# Minibinder replacements against a Chloroflexota pyridoxamine 5'-phosphate oxidase N-terminal domain-containing protein

Target sequence: MLLTAARRAYLDELHYAVIATVNANATIQQTVVWYLLDGDEIRFSVGANSVKVRNLQRNPTISVMIADGKRYLTLQGQATVETFDPELRRRLALRYLGPEGADAWLQRRPDAPRMSVRVRLEKAYGQGV

Starting binder: SEEEAEEYFELFESPEMKKAIQDLLTGYNALLEYYRNNPEMTEEEFRQAMKQLLADFKEAAKKAGVKGLDKMNFSFDEFDDDDQ

Predicted complex (target, then binder):
Amino acid sequence: MLLTAARRAYLDELHYAVIATVNANATIQQTVVWYLLDGDEIRFSVGANSVKVRNLQRNPTISVMIADGKRYLTLQGQATVETFDPELRRRLALRYLGPEGADAWLQRRPDAPRMSVRVRLEKAYGQGV
Amino acid sequence: SEEEAEEYFELFESPEMKKAIQDLLTGYNALLEYYRNNPEMTEEEFRQAMKQLLADFKEAAKKAGVKGLDKMNFSFDEFDDDDQ
Repeated sequence: MLLTAARRAYLDELHYAVIATVNANATIQQTVVWYLLDGDEIRFSVGANSVKVRNLQRNPTISVMIADGKRYLTLQGQATVETFDPELRRRLALRYLGPEGADAWLQRRPDAPRMSVRVRLEKAYGQGV
Repeated sequence: SEEEAEEYFELFESPEMKKAIQDLLTGYNALLEYYRNNPEMTEEEFRQAMKQLLADFKEAAKKAGVKGLDKMNFSFDEFDDDDQ
């Protein structure tokens, strides 16, 4: 079982994820994202024209690292890029900014073009979690 | 390939890189807390603060001797900087 109760609790704490995707030129694209755990999958929102979307469409292999001091959890798996999900974006804004902050954030940002990503987990490892 | 991706992901997880990332995320968390508590902060001010966080991160990683830094690109999701 990749996501033990301790790992789920860690992921439910308010942390930021650094995702890593592979560029066509054999370099790494690393992006700080807001994430949430939905069932057994990590989900996040991205710009539709971003390098990370192009990377994942070419090579869906992804690493997601959540670090907090001496603790960290790395999750690896396969990403699926999906059409824009405005409810996911709203849930993420609520999670990170709270109700009032989320409303202001969403009003200031255009809705398009964005996509949604879900990560099917294949491997998990870490320290202190 | 998965094998190729895993090799590159290992460069990302060096102790020096993890420390630099933790310092970046600490700064990002403080910036978001400021944003939540200061509704007068403009979108441009927020973007400039995030760009400064990335600049500080890149300088710190370089000073720490992070291996393979030239093979890595970094961004925040709310920027289009990773559209290069």

All structures and effects on binding described here are computed, not measured.

## Across the helices, strand and loops

Round 1 makes the binder replacements F12E and D77G, which are predicted to weaken binding greatly. In the parent (the best design so far), Phe12 rests on target Gln30 and Met65, and Asp77 forms salt bridges with target Lys52 and Arg114. The variant gives up both side chains and cannot be placed reliably.

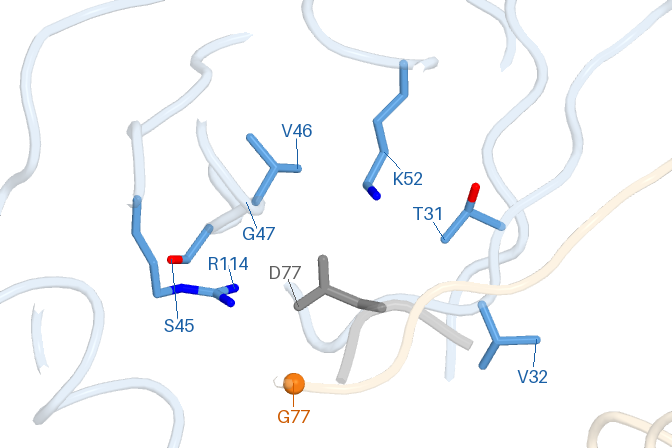
D77G overlaid on the parent's pose, with the old side chain gray, the new residue orange and target residues, including Lys52 and Arg114, blue. In every panel, a dashed line is a polar contact in that particular model; some don't hold up in repeat predictions, and the text doesn't count them.

Round 2 tries I21A and M41R, and there is reason to expect much weaker binding. The parent's Ile21 touches target Met65, while its Met41 backbone hydrogen-bonds to target Arg108. No convincing complex emerges; alanine may be too short for this packing, but either replacement could be responsible.

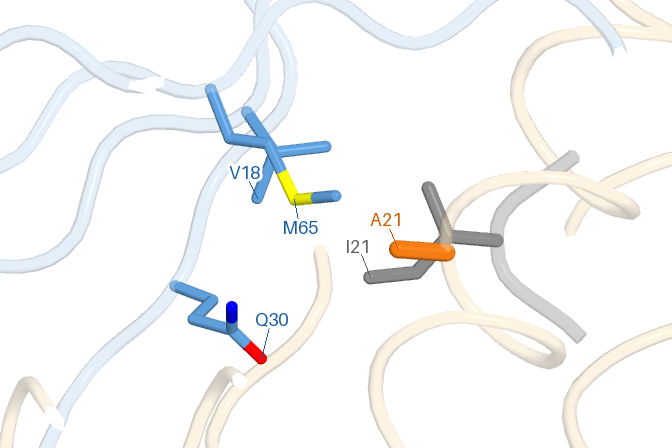
I21A near target Val18, Gln30 and Met65.

Round 3 sets F9Y and N73V against the parent: far weaker, by prediction. Binder Phe9 nestles among target Ala20, Val22 and Thr61 through Ser63, while binder Asn73 pairs backbone to backbone with target Ile28 and Gln30. The variant's placement is uncertain, perhaps because an added hydroxyl crowds the ring's site or valine disturbs the pairing.

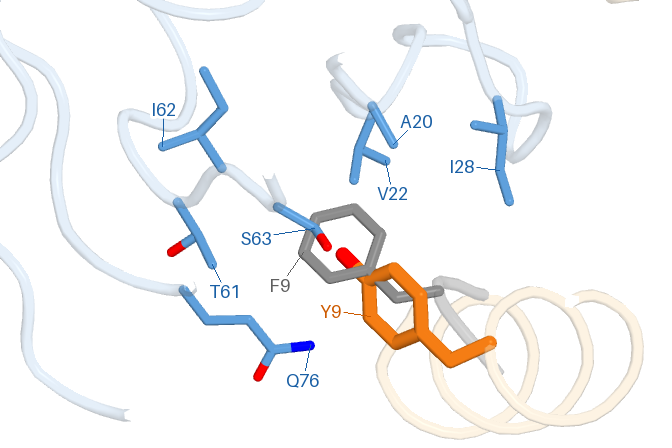
F9Y overlaid on the parent's pose, near target Ala20, Val22 and Ser63.

In round 4, the binder bearing E2A and D83E is expected to stick about as well as the parent, which is kept. Binder Ala2 removes a negative charge near target Glu122, and binder residue 83 only grazes target Val51 in either form. Both positions appear peripheral.

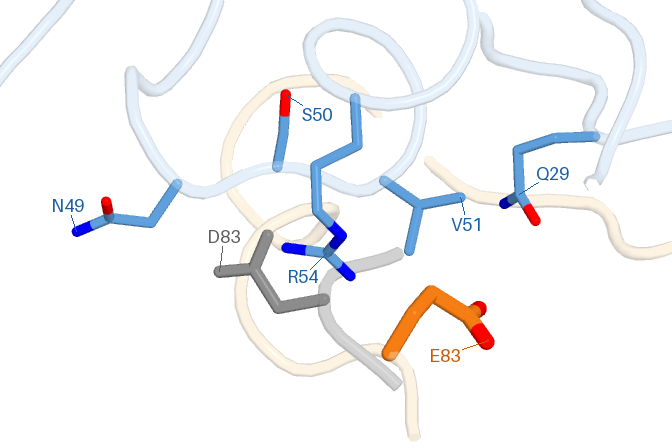
D83E near target Val51 and Arg54.

In round 5, L25I with Y35I is predicted to weaken binding sharply. On binder helix 2, Leu25 spans target Tyr16 and Val32, whereas isoleucine, branched nearer the backbone, keeps only Tyr16. Binder Ile35 also loses the tyrosine's packing on target Trp105 and hydrogen bond to target Arg108.

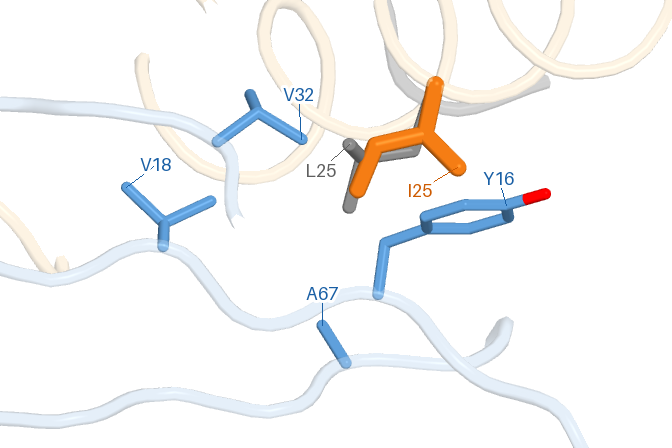
L25I near target Tyr16, Val18 and Val32.

Round 6 brings F9D and D83L, with reason to expect much weaker binding. No dependable pose is found. Since binder Asp83 hardly meets the target, the likelier cause is a charge replacing binder Phe9 beside the nonpolar target Ala20 and Val22.

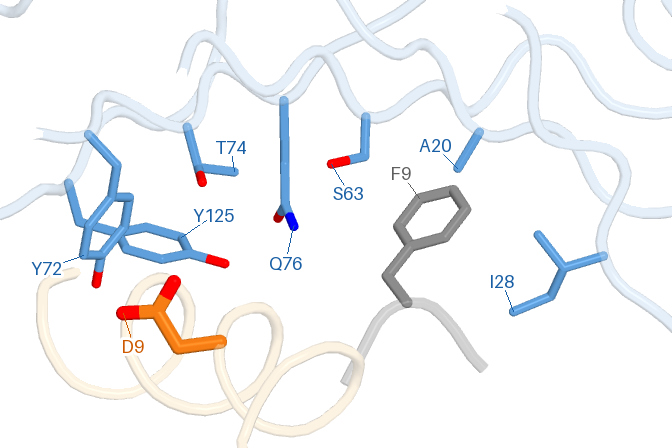
F9D overlaid on the parent's pose, near target Ala20, Ile28 and Ser63.

Round 7 compares E13K with the parent: weaker predicted binding. Glu13, on binder helix 1, hydrogen-bonds to target Thr74 and Tyr125. Lysine finds no lasting partner and the binder shifts, plausibly because it cannot accept hydrogen bonds from those hydroxyls.

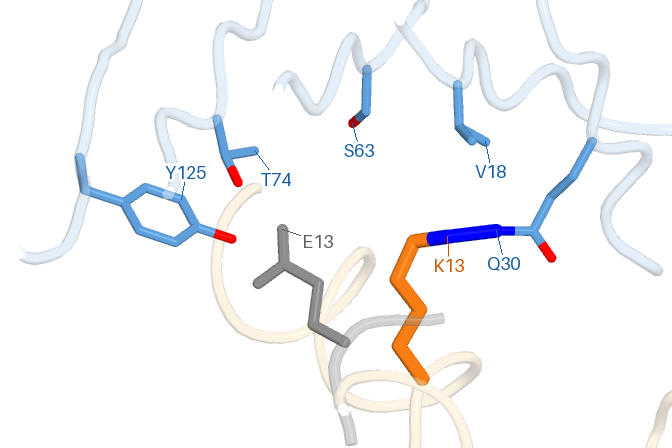
E13K near target Thr74 and Tyr125.

## The strand region and helix 2

In round 8, the binder bearing E6Q and D77N is expected to stick better, and it becomes the parent. Binder residue 6 stays at the fringe, near target Gln76. Just past the binder's strand, Asn77 trades the salt bridges for hydrogen bonds to target Lys52 and the Ser45 backbone, and packs against target Val33 and Val46. An amide can donate a hydrogen bond where aspartate cannot, which may explain the gain, although neither replacement is tested alone.

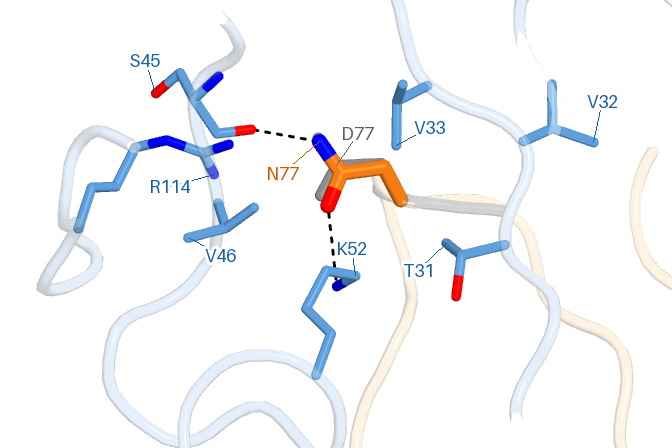
D77N near target Val33, Ser45, Val46 and Lys52.

In round 9, L32V is predicted to weaken binding greatly. Leu32, on binder helix 2, lies against target Tyr16 and Trp34. The shorter valine scarcely reaches the target, and binder Lys18, Leu25 and Tyr35 lose packing too, suggesting that leucine helps seat the whole helix.

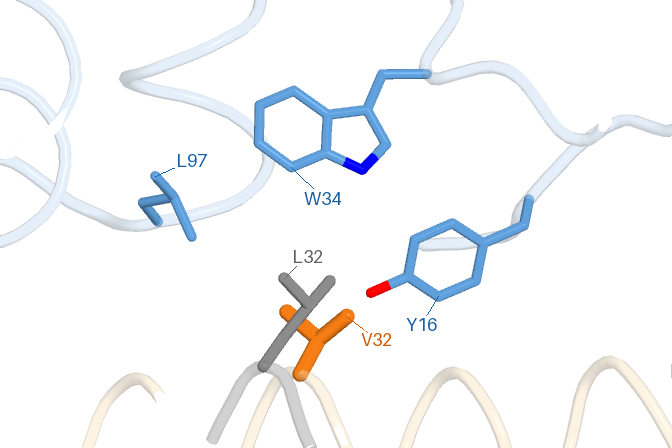
L32V near target Tyr16, Trp34 and Leu97.

Round 10 tries N73M, and there is reason to expect far weaker binding. The variant has no reliable pose. Binder Asn73 holds target Ile28 and Gln30 through backbone atoms that methionine also has, so the contacts do not explain the loss.

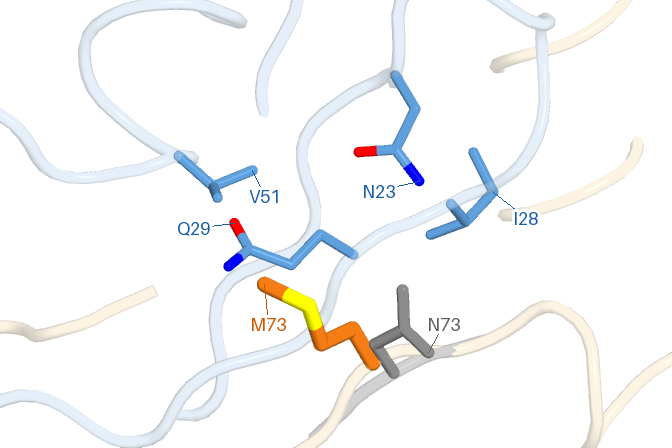
N73M near target Asn23, Ile28 and Gln29.

Round 11 weighs Y35Q and S75L against the parent: much weaker, as modelled. Binder Tyr35 leans on target Trp105 and Arg108, while the hydroxyl of Ser75, on the binder's strand, bonds to target Gln29 and Thr31. With both ring and hydroxyl gone, no credible complex forms; their separate effects are unknown.

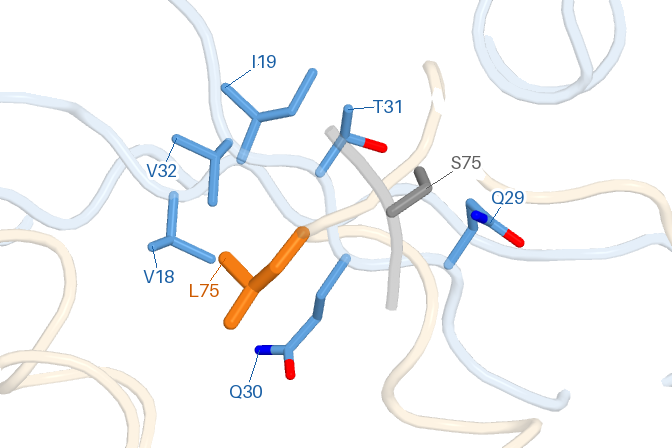
S75L overlaid on the parent's pose, near target Gln29, Thr31 and Val32.

## Helices 1 and 2 against the target's strands

In round 12, the binder bearing F12R and Q22S is expected to stick better, and both replacements carry forward. The parent's Phe12 packs only on target Gln30. Arginine also reaches target Ala20, Ser63 and Met65, hydrogen-bonding to the target's Val18 and Ser63 backbones and Gln30 and Ser63 side chains. Binder Ser22 keeps glutamine's bond to the target Gly69 backbone. Arginine's long stem and donor-rich tip seem the likelier source of the gain, though its effect is not isolated.

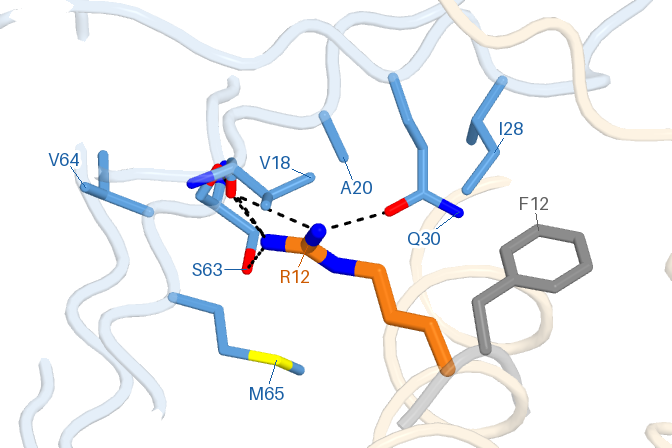
F12R near target Val18, Gln30, Ser63 and Met65.

In round 13, R12F with S22M is predicted to weaken binding sharply. Binder Phe12 merely brushes target Gln30, without arginine's hydrogen bonds, and binder Met22 exchanges the bond to target Gly69 for packing on target Ala67. This fits an important role for arginine, though both positions lose polar contacts.

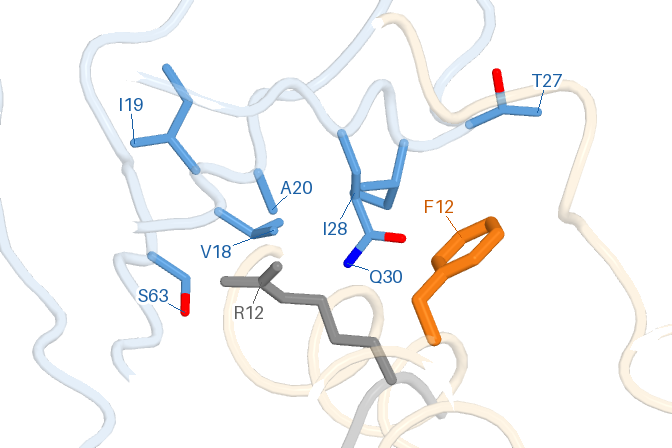
R12F near target Val18, Gln30 and Ser63.

## Around the loop after the strand

Round 14 pairs A5I with E78T, giving reason to expect much weaker binding. Binder Ala5 touches target Val22, while Glu78, in the binder's loop, lies along target Val33, Trp34 and Trp105 and bonds to the Trp34 backbone. The variant cannot be positioned with confidence; added bulk at 5 or lost reach at 78 could account for it.

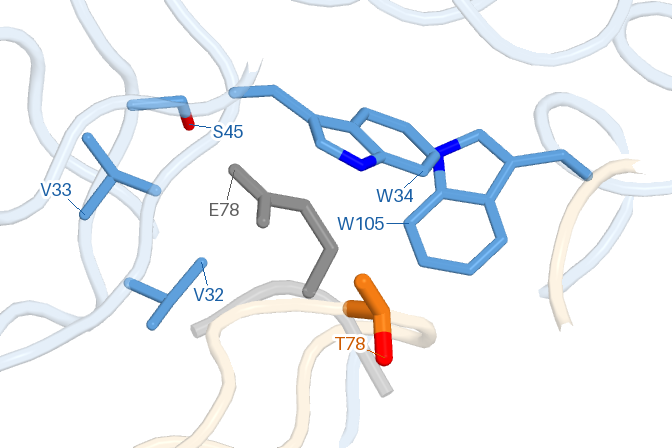
E78T near target Val33, Trp34 and Trp105.

Round 15 sets E78S alone against the parent: far weaker predicted binding. Again no clear pose emerges. Serine is probably too short to reproduce glutamate's packing and its bond to target Trp34, and the lost charge may also matter.

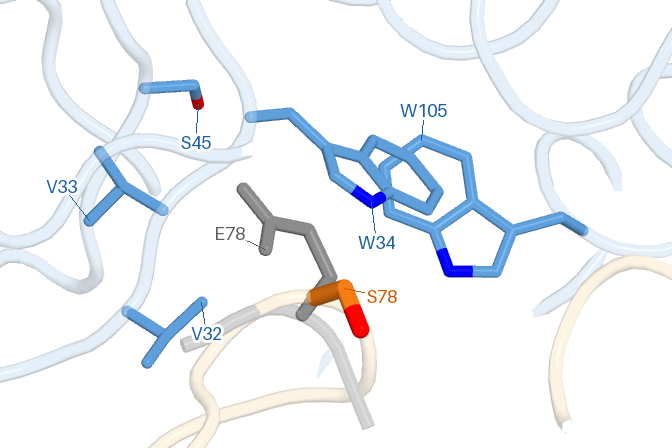
E78S near target Val33, Trp34 and Trp105.

In round 16, the binder bearing N77D and E78N is expected to stick much worse than the parent. Binder Asp77 regains salt bridges to target Lys52 and Arg114 but loses the bond to target Ser45, and binder Asn78 retains only packing on target Trp34. The salt bridges apparently cannot make up for what the loop loses.

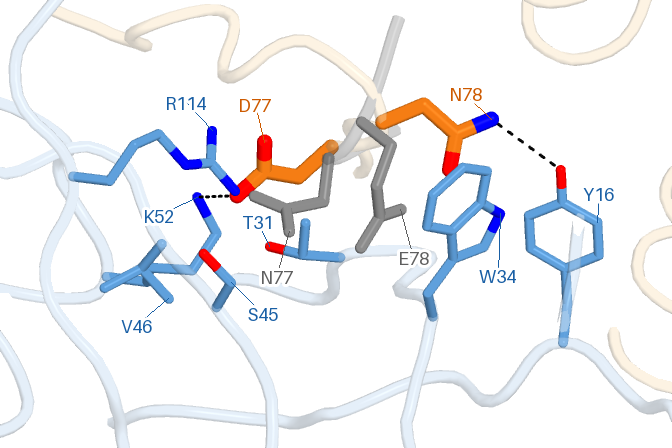
N77D and E78N near target Trp34, Ser45, Lys52 and Arg114.

## Packing around target Ile28, Met65 and Tyr16

In round 17, S22M with M72F is predicted to weaken binding. Binder Met22 drops the bond to target Gly69 and spreads over target Met65, Ala67, Lys70 and Tyr72, while binder residue 72 moves from target Ile28 to Gln30. Binder Arg12 and Lys18 lose their packing on target Met65, so the added bulk may displace useful contacts.

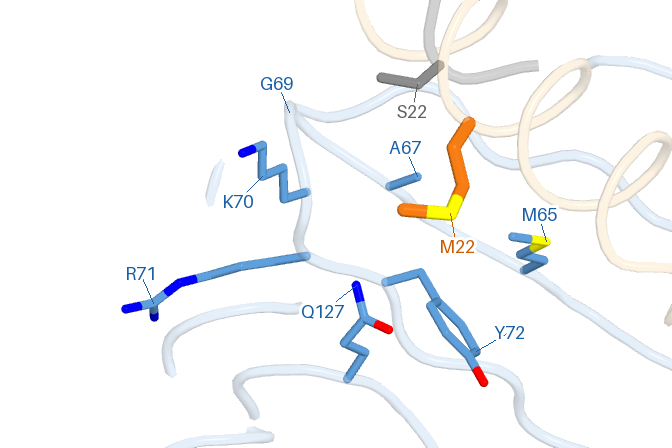
S22M near target Met65, Ala67, Gly69 and Tyr72.

Round 18 tries Y8L, and there is reason to expect stronger binding, so it joins the parent. On binder helix 1, Tyr8 covers target Ala26, Thr27 and Ile28; leucine keeps Ala26 and Ile28. A compact aliphatic group may suit this nonpolar patch, but no new contact explains the gain.

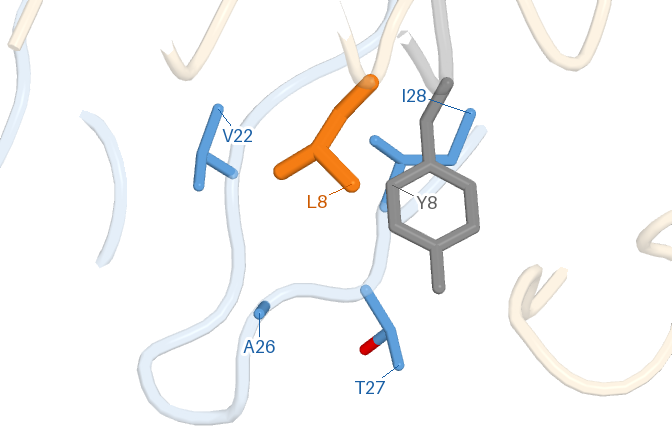
Y8L near target Ala26, Thr27 and Ile28.

Round 19 compares L25M and Y28Q with the parent: far weaker, by prediction. Binder Met25 keeps leucine's partners, target Tyr16, Val18 and Val32. Binder Gln28, however, loses the tyrosine's packing on target Val32 and hydrogen bond to target Trp34, and binder Asn29 lets go of target Tyr16. The missing ring is the likelier cause, though it is not tested separately.

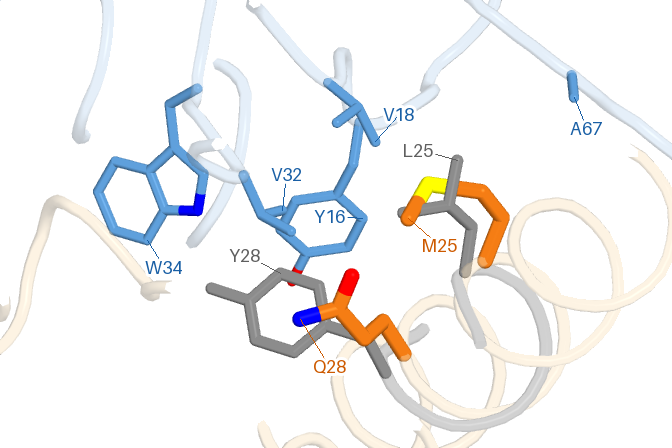
L25M and Y28Q near target Tyr16, Val32 and Trp34.

## The whole interface

The best design comes from round 18 and carries E6Q, Y8L, F12R, Q22S and D77N. It has a confidently modelled interface and is predicted to bind far better than the starting binder.

Final binder: SEEEAQELFELRESPEMKKAISDLLTGYNALLEYYRNNPEMTEEEFRQAMKQLLADFKEAAKKAGVKGLDKMNFSFNEFDDDDQ

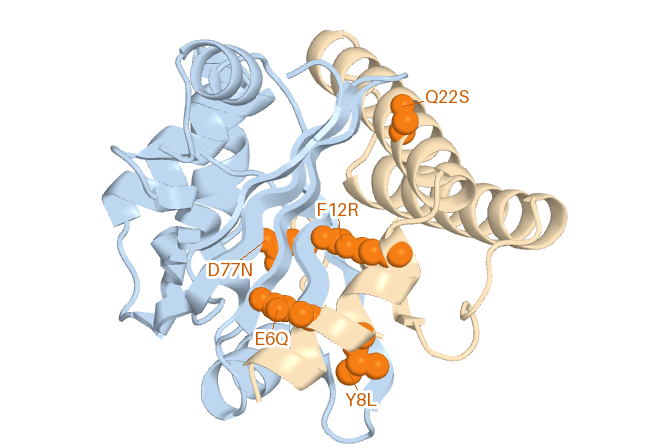
The final complex, with the target pale blue, the binder pale orange and side chains that differ from the start as orange spheres.

On binder helix 1, the predictions favor leucine at 8 and phenylalanine at 9 against the nonpolar surface around target Ile28, arginine at 12 to donate hydrogen bonds around target Ser63, and an acceptor such as glutamate at 13. On helix 2, they favor keeping Ile21 against target Met65, a small polar serine at 22, and Leu25, Tyr28 and Leu32 around target Tyr16, Val32 and Trp34, with binder Tyr35 reaching target Arg108.

The binder's strand pairs with the target backbone from Ile28 to Val32. Here and in the following loop, the predictions favor polar side chains: Asn73, Ser75, a neutral amide at 77 and a long acidic glutamate at 78.

Single replacements give the clearest predictions of what to avoid in the binder: lysine at 13, methionine at 73 and shortened side chains at 32 or 78. Paired replacements argue more tentatively against acids at 9 or 12, methionine at 22, leucine at 75 and removal of the tyrosines at 28 and 35.